The target was a head decoration protein from Alphaproteobacteria, or possibly one domain of it. Its binding site combined a helical face, carrying both polar and hydrophobic side chains, with neighbouring loops that offered acidic groups and exposed valines.

Target sequence: MSTMTERARDLEVVLSEANGYRSRDTITIAAGAGDLDAGTVLGQVSSSKEYVPADPDAVDGSEVAAAVLLYRTDASVNSAKAVALVRDAEVKKPVLIFGAGFTTDELKTTAQLQLINIGIIPR

The starting design was an 87-residue minibinder: DEDEDDEEDEDEEDEEMYYYIKRIYNYFYSQYHKAKKNTKDKKKLKKYRRLYYNIYLILKYFKKPGVNTQELFKLAQYLLKRMKALQ

Modelled complex:
């Protein structure tokens, strides 16, 4: 009941992006990934091509940051289609949401470098 | 009054950091190659590969305009600690 309405706002993470929304794609968030806030850093599972919160301890491909979620998306039970930044954008660094496995600043910096490699620049 | 000397010293420091990171990269390459031949634990092998990939990203972006070379150097040292702990 005490959940305040000020969870991360949809699109708040976007600082700039390529014209015509070419920075975005529709992706599938895997079933059981949780009720994800906008701004969540995502990794892609190589076998299924589905996205989950990036997990630096994973070994399935999701250990590499590959997208930033733009809208709150609930995949706690069923998989869900979502819109995410996947290229050519700038994002607000303080608004990025890292999963629980990001226990150090160095892990977060590594994930941000991975985002930079695909053209998503945290500021 | 010291700005030109400081700039030359910073360029030399960056070059020294770059070659130090390149030695770490070569070490990670060697450890990954050794693990690829010697381990059947796929999870452990992927951890070696990921460390090697992340140090490669540091080298790739080290000389780009606007990068924080000190932060990348600190990150490379962190990755080295993780590689040693994996063994």
């Amino acid at each position: 009941m005490s959940t305040m309405t000020e969870r991360a706002r949809d699109l708040e993470v976007v600082l700039s992006e390529a014209n015509g929304y070419r920075s975005r794609d529709t992706i599938t968030i895997a079933a059981g990934a949780g009720d994800l806030d906008a701004g969540t850093v995502l990794g892609q599972v190589s076998s299924s091509k589905e996205y989950v919160p990036a997990d630096p301890d994973a070994v399935d491909g999701s250990e590499v940051a590959a997208a930033v979620l733009l809208y709150r998306t609930d995949a706690s039970v069923n998989s869900a289609k979502a819109v995410a930044l996947v290229r050519d954008a700038e994002v607000k660094k303080p608004v990025l949401i890292f999963g629980a496995g990001f226990t150090t600043d160095e892990l977060k910096t590594t994930a941000q470098l991975q985002l930079i490699n695909i053209g998503i620049i945290p500021r | 009054d010291e700005d030109e000397d400081d700039e030359e010293d910073e360029d030399e420091e960056d070059e020294e950091m770059y070659y130090y990171i390149k030695r770490i990269y070569n070490y990670f390459y060697s450890q990954y190659h050794k693990a690829k031949k010697n381990t059947k634990d796929k999870k452990k092998l992927k951890k070696y590969r990921r460390l090697y990939y992340n140090i490669y990203l540091i080298l790739k972006y080290f000389k780009k305009p606007g990068v924080n070379t000190q932060e990348l150097f600190k990150l490379a040292q962190y990755l080295l600690k993780r590689m040693k702990a994996l063994q």

Nothing here was measured experimentally: the structures and the effects on binding were all computational predictions.

At the outset, the binder's second helix spanned the site, from Val59, Glu63 and Val64 in a target loop to Thr110, Leu113, Gln114, Ile116 and Asn117 on the helical face. Its third helix met the target's Asp57, Thr104, Glu106 and Thr109. Each trial made one mutation in the binder and compared the result with the reference, meaning the best design up to that point.

## Trial 1: Glu71Asp

Glu71Asp, in the third helix, was predicted to strengthen binding greatly. The glutamate had only grazed the target's Thr109, and the aspartate, with the same charge on a shorter side chain, made no lasting contact with the target. The contacts therefore did not explain so large a gain. This variant became the reference.

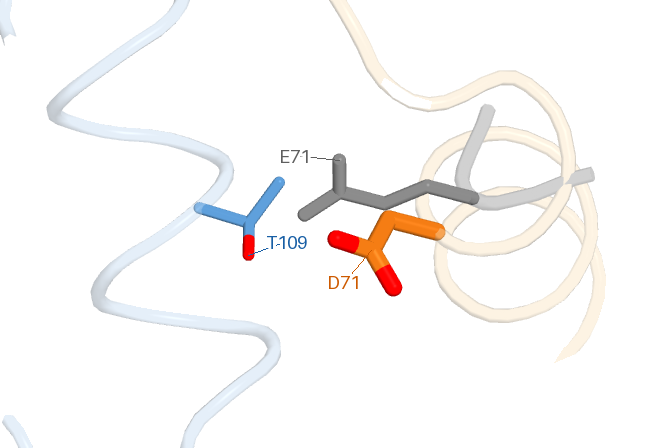
Glu71Asp near the target's Thr109, with the old side chain in gray, the new one in orange and target residues in blue. Here and below, any dashes link polar atoms that lie close in one sampled model; the text follows the consensus of the predictions, so the two can differ.

## Trial 2: Tyr78Leu

Tyr78Leu, further along the third helix, was predicted to weaken binding sharply. The tyrosine had rested against the target's Glu106 and Leu107, whereas leucine reached only Glu106. Hydrophobic character alone was apparently insufficient, and the length and flat face of the ring probably mattered. Tyr78 stayed.

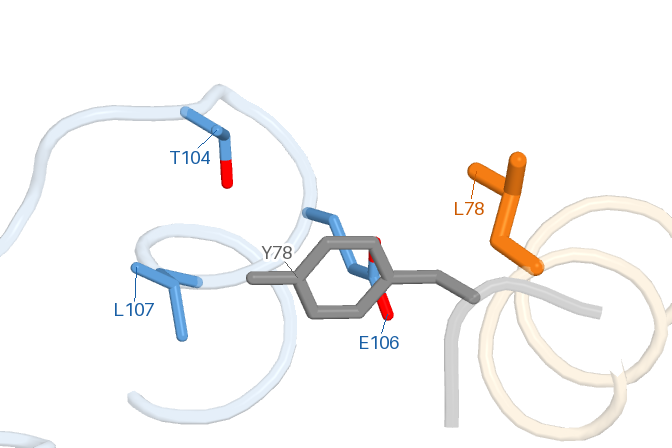
Tyr78Leu with the target's Thr104, Glu106 and Leu107.

## Trial 3: Leu57Gln

With Leu57Gln, in the second helix, the design was expected to lose much of its affinity. The leucine had nestled against the target's Leu113, Gln114 and Asn117, and with glutamine no reliable binding arrangement emerged. An amide is costly to take out of water unless it finds hydrogen-bond partners, which may have made it a poor fit here. Leucine was kept.

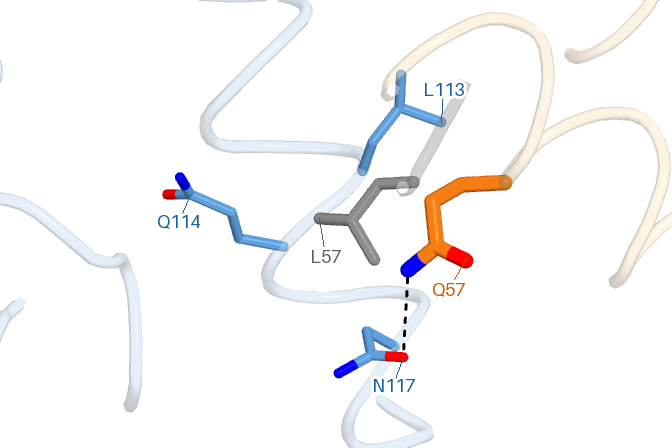
Leu57Gln with the target's Leu113, Gln114 and Asn117.

## Trial 4: Tyr78Asn

Tyr78Asn was predicted to diminish binding severely. Where tyrosine had covered the target's Glu106 and Leu107, the variant could not be placed on the target with any certainty. Asparagine is short and polar, and presumably could not replace the ring's broad packing surface. The reference was unchanged.

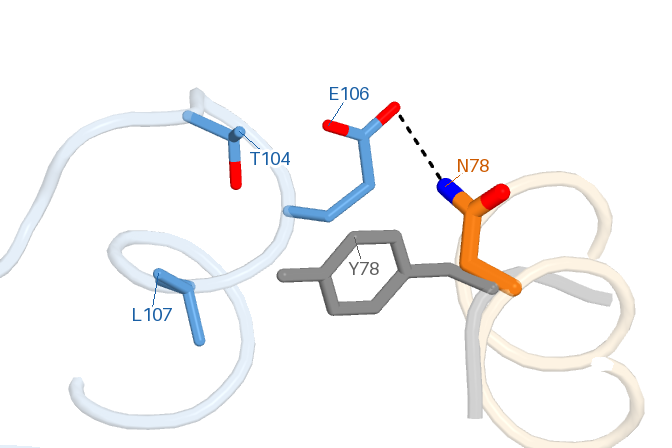
Tyr78Asn with the target's Thr104, Glu106 and Leu107.

## Trial 5: Leu75Met

The variant carrying Leu75Met, in the third helix, was predicted to bind far more weakly. Leucine had lain against the target's Glu106, Thr109 and Thr110, but the methionine variant gave no trustworthy complex. Both residues are hydrophobic, so the likelier difficulty was fitting a longer side chain between closely opposed helices. The mutation was dropped.

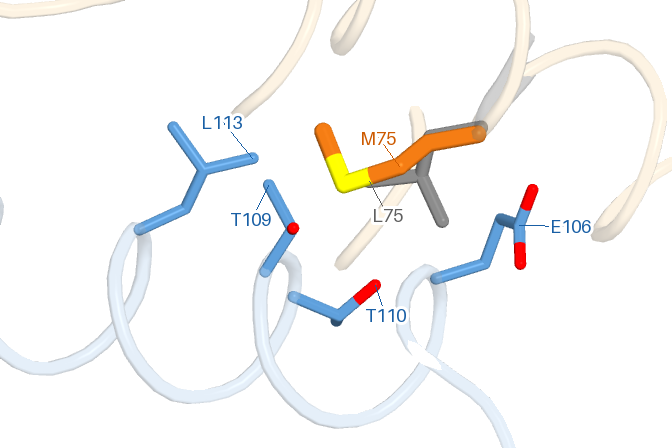
Leu75Met with the target's Glu106, Thr109, Thr110 and Leu113.

## Trial 6: Lys46Gln

Lys46Gln, in the second helix, was expected to enhance affinity. The lysine had packed against the target's Val59 and hydrogen-bonded to its backbone. Glutamine preserved the packing and formed a hydrogen bond with the target's Glu63 instead. A shorter, neutral donor may have suited this loop better, even though the loop was acidic. The new reference carried Glu71Asp + Lys46Gln.

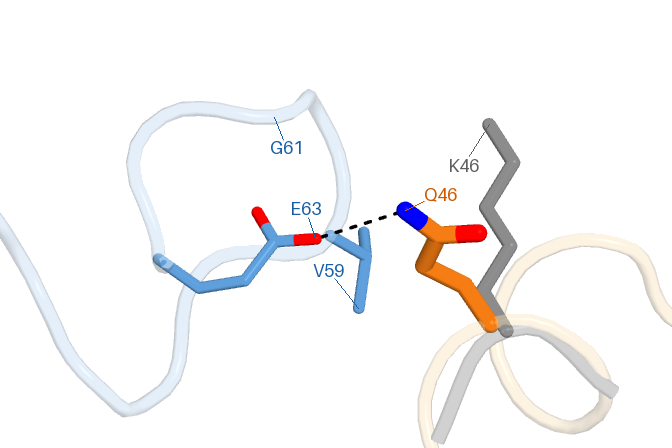
Lys46Gln with the target's Val59, Gly61 and Glu63.

## Trial 7: Arg50Asn

One helical turn along, Arg50Asn left predicted binding essentially unchanged. Arginine had formed a salt bridge with the target's Glu63 and packed against both Glu63 and Val64. Asparagine lost touch with Val64 but still leaned on Glu63 and hydrogen-bonded to it. A neutral partner for that carboxylate thus seemed adequate, though with no gain the reference retained Arg50.

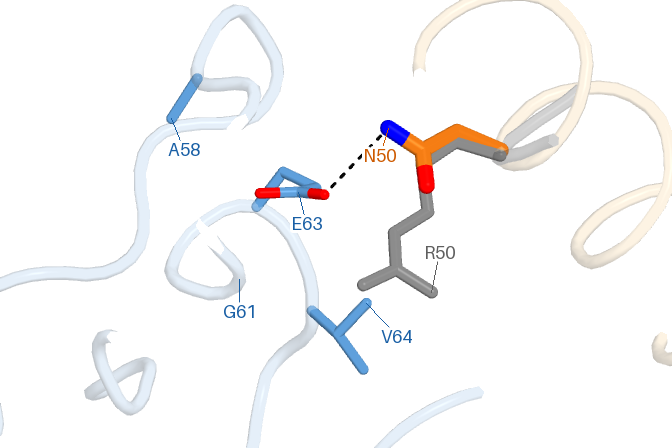
Arg50Asn with the target's Ala58, Gly61, Glu63 and Val64.

## Trial 8: Tyr78His

Tyr78His was expected to reduce affinity drastically. Tyrosine's packing against the target's Glu106 and Leu107 gave way to a complex too uncertain to interpret. Histidine is aromatic, but smaller and more polar. Together with the leucine and asparagine variants, this suggested a need for a large ring with tyrosine's reach, and Tyr78 remained.

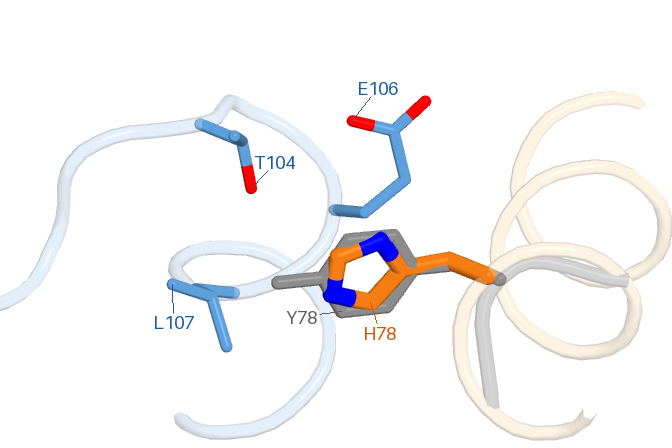
Tyr78His with the target's Thr104, Glu106 and Leu107.

## Trial 9: Tyr53Phe

Tyr53Phe, in the second helix, was predicted to make little difference to binding. Removing the hydroxyl removed a hydrogen bond to the target's Asn117, while the ring stayed against the target's Val64. That bond seemed to contribute little, perhaps because water could satisfy the same groups. The mutation was not adopted.

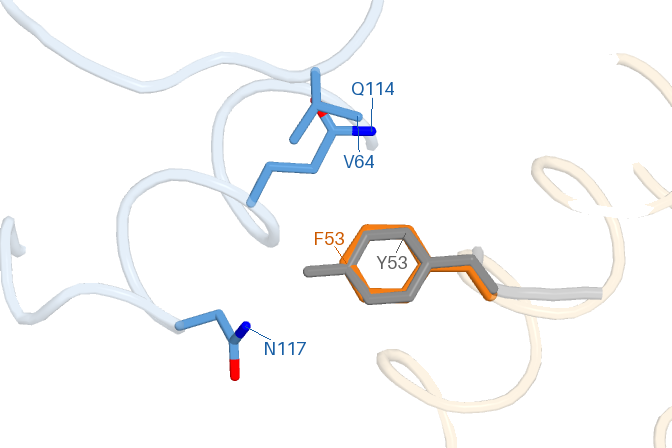
Tyr53Phe with the target's Val64, Gln114 and Asn117.

## Trial 10: Arg82Asp

A steep fall in affinity was predicted for Arg82Asp, near the end of the third helix. Arginine had made a salt bridge with the target's Asp57, and the new aspartate held no persistent contact. The mutation both removed an ion pair and brought negative charge toward an acidic residue, and either could have been responsible. Arg82 was retained.

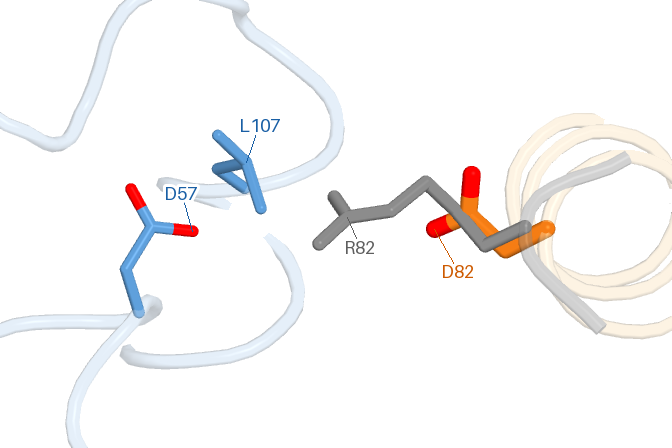
Arg82Asp with the target's Asp57 and Leu107.

## Trial 11: Asn54Tyr

Asn54Tyr, in the second helix, was predicted to weaken binding. Tyrosine kept asparagine's packing against the target's Thr110 but lost its hydrogen bond to Gln114.

Contacts changed elsewhere too. The binder's Gly66 backbone gained a hydrogen bond to the target's Lys93, and the binder's Val67 met the target's Leu113 and Ile116. Meanwhile, the binder's Lys43 and Gln46 let go of the target's Val59, and Gln46 lost its bond to Glu63. The bulky ring may have tilted the binder away from the acidic loop. Asn54 stayed.

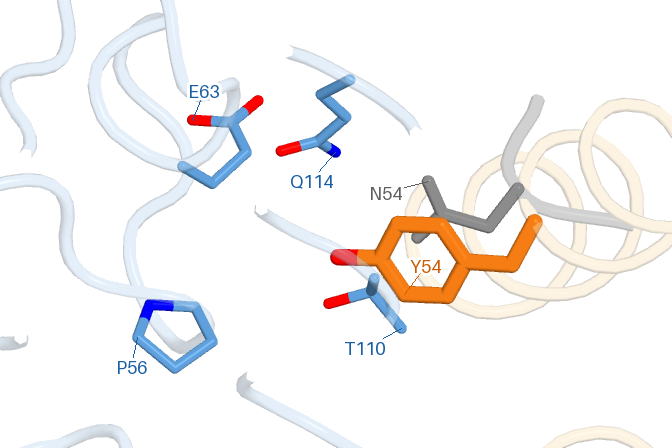
Asn54Tyr with the target's Pro56, Glu63, Thr110 and Gln114.

## Trial 12: Leu57Glu

Leu57Glu was predicted to diminish binding markedly. In place of leucine's fit against the target's Leu113, Gln114 and Asn117, there was no dependable docking arrangement. Burying a carboxylate is generally even costlier than burying an amide, so the result agreed with this position needing a nonpolar side chain. The mutation was set aside.

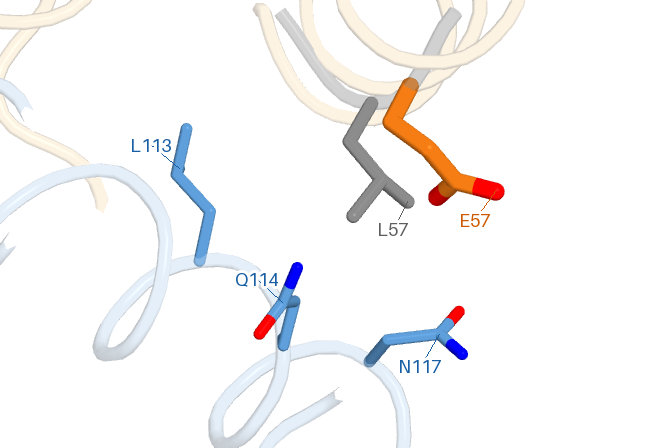
Leu57Glu with the target's Leu113, Gln114 and Asn117.

## Trial 13: Leu75Ala

With Leu75Ala, the design was predicted to bind more tightly. In the current reference, leucine had touched the target's Glu106 and Thr109, and alanine touched only Thr109. However, the binder's Ile58 now reached the target's Leu113, and its Leu79 reached Thr110.

A smaller side chain may have let the helices settle together and brought these neighbours into play, a reading that also fitted the result with the longer methionine. The reference became Glu71Asp + Lys46Gln + Leu75Ala.

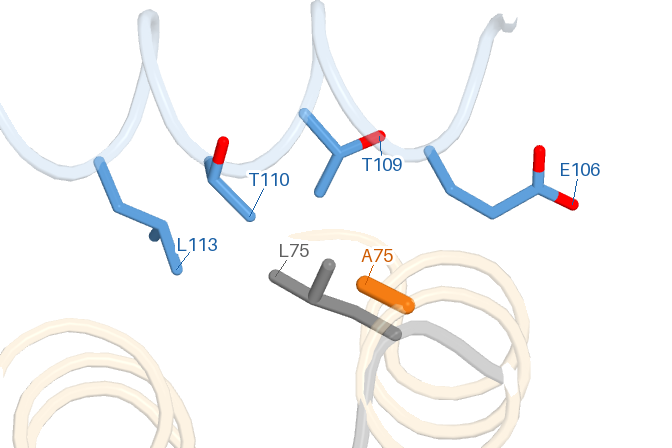
Leu75Ala with the target's Glu106, Thr109, Thr110 and Leu113.

## Trial 14: Gly66Tyr

Gly66Tyr, in the loop between the second and third helices, was expected to leave affinity about the same. Glycine had made no regular contact, whereas tyrosine lay against the target's Ile116, Ile121 and Arg123. The added packing did not account for the flat result, though losing glycine's backbone freedom might have offset it. Glycine was kept.

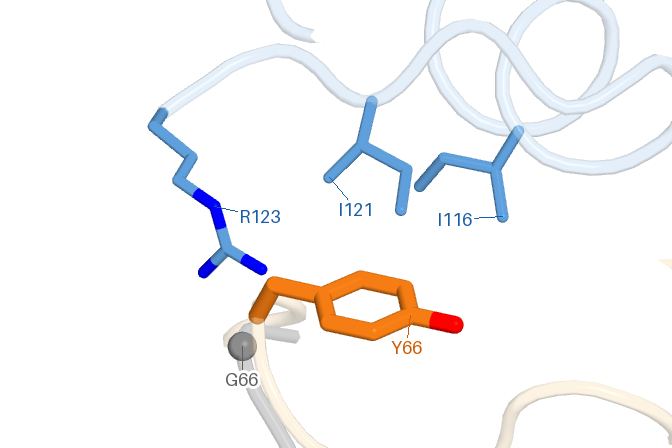
Gly66Tyr with the target's Ile116, Ile121 and Arg123.

## Trial 15: Leu57Lys

The Leu57Lys variant was predicted to bind much more weakly. Leucine had again been seated against the target's Leu113, Gln114 and Asn117, while lysine yielded no convincing complex. Neutral polar, negative and positive replacements had now fared alike, pointing to the loss of compact hydrophobic packing as the likely common cause. Leu57 remained.

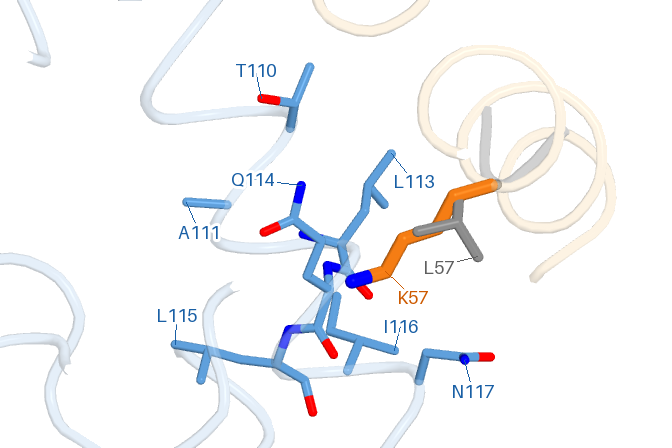
Leu57Lys laid onto the earlier design's pose, with the target's Thr110, Leu113, Gln114, Ile116 and Asn117 among the residues drawn.

## Trial 16: Met17Arg

No appreciable change in binding was predicted for Met17Arg, in the first helix. Neither methionine nor arginine engaged the target in any sustained way. The position lay away from the interface, which probably explained why an added charge mattered so little. The reference stood.

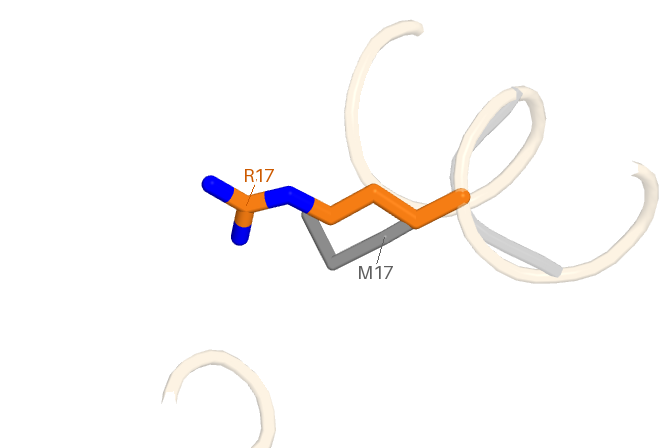
Met17Arg, with no target residue close enough to be drawn.

## Trial 17: Ile58Met

Ile58Met, in the second helix, was predicted neither to boost nor to diminish binding appreciably. Both side chains packed against the target's Leu113. Elsewhere, the binder's Val67 gained contact with Leu113 and its Ala75 with the target's Glu106. Position 58 seemed to accept either hydrophobic shape, and isoleucine was retained.

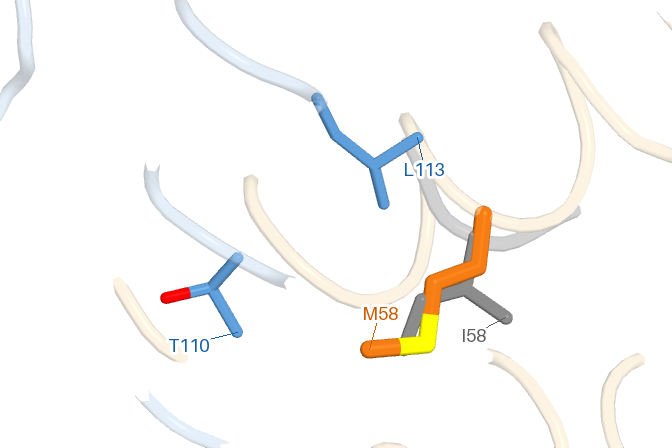
Ile58Met with the target's Thr110 and Leu113.

## Trial 18: Tyr53Phe

Tyr53Phe, now made in a reference containing Ala75, was again expected to have little effect on affinity. This time tyrosine's hydrogen bond to the target's Asn117 was exchanged for phenylalanine's packing against Val64. The hydroxyl appeared dispensable in both backgrounds, but removing it brought no advantage, so Tyr53 stayed.

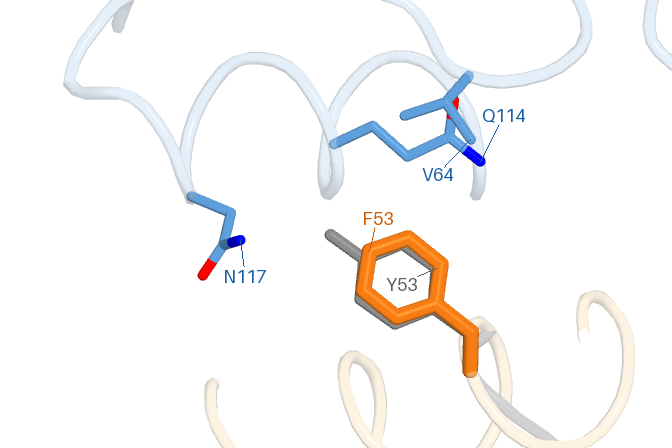
Tyr53Phe with the target's Val64, Gln114 and Asn117.

## Trial 19: Lys74Arg

With Lys74Arg, in the third helix, predicted binding stayed much as it was. Lysine had only brushed the target's Glu106, and arginine did the same. The positive charge was preserved and no salt bridge formed, so little seemed to have changed for the target. Lys74 was kept.

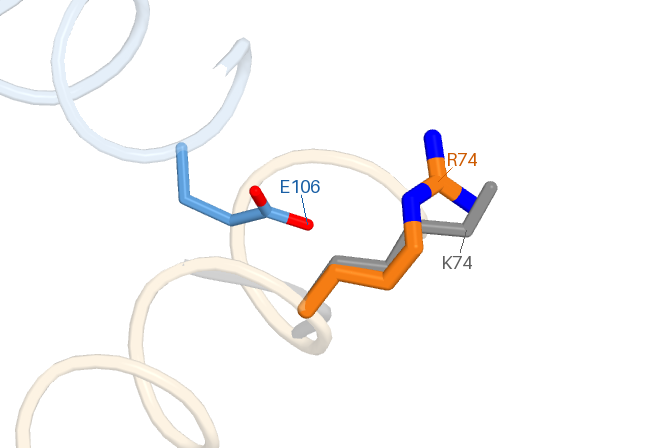
Lys74Arg near the target's Glu106.

## The resulting design

The best design overall came from trial 13 and carried Glu71Asp + Lys46Gln + Leu75Ala. It was predicted to bind far more tightly than the starting design, and its interface was modelled with confidence.

Final sequence: DEDEDDEEDEDEEDEEMYYYIKRIYNYFYSQYHKAKKNTKDKKKLQKYRRLYYNIYLILKYFKKPGVNTQDLFKAAQYLLKRMKALQ

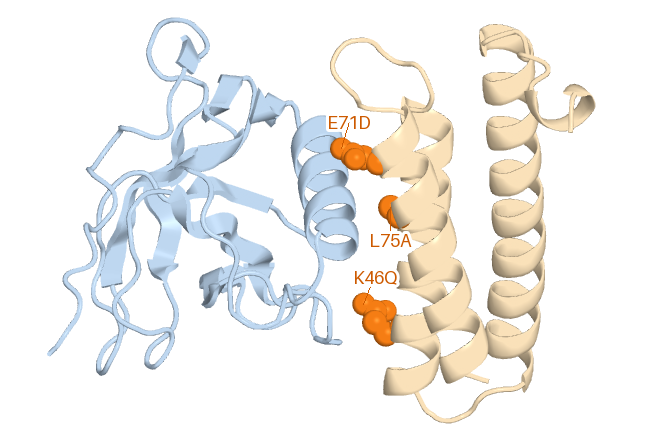
The whole final complex, with the target in pale blue, the binder in pale orange and the side chains that differ from the start as orange spheres.

## What this target wanted from a binder

On the target's helical face, the predictions favored a compact hydrophobic side chain at binder position 57, against Leu113, Gln114 and Asn117, and a large ring at position 78, against Glu106 and Leu107. Leucine and tyrosine, respectively, outperformed every replacement tried. Position 75 did best with a small alanine beside the target's Thr109, and position 54 with an asparagine that hydrogen-bonded to the target's Gln114. The binder's Lys60, Tyr61, Leu72 and Leu79 also lined this face but were never varied.

At the acidic loop, the predictions favored the binder's Arg82 opposite the target's Asp57, and its Gln46 as a hydrogen-bond donor to the target's Glu63. Position 50 accepted either arginine or asparagine, while the binder's untested Lys43 and Lys47 rested on the target's Val59. At the edge of the interface, aspartate was strongly preferred over glutamate at position 71, for reasons the contacts left open.

The changes to avoid, by these predictions, were polar or charged residues at position 57, smaller side chains at 78, a longer one at 75, a bulky ring at 54 and a negative charge at 82. Extra contacts alone, as at position 66, were no guarantee of better predicted binding.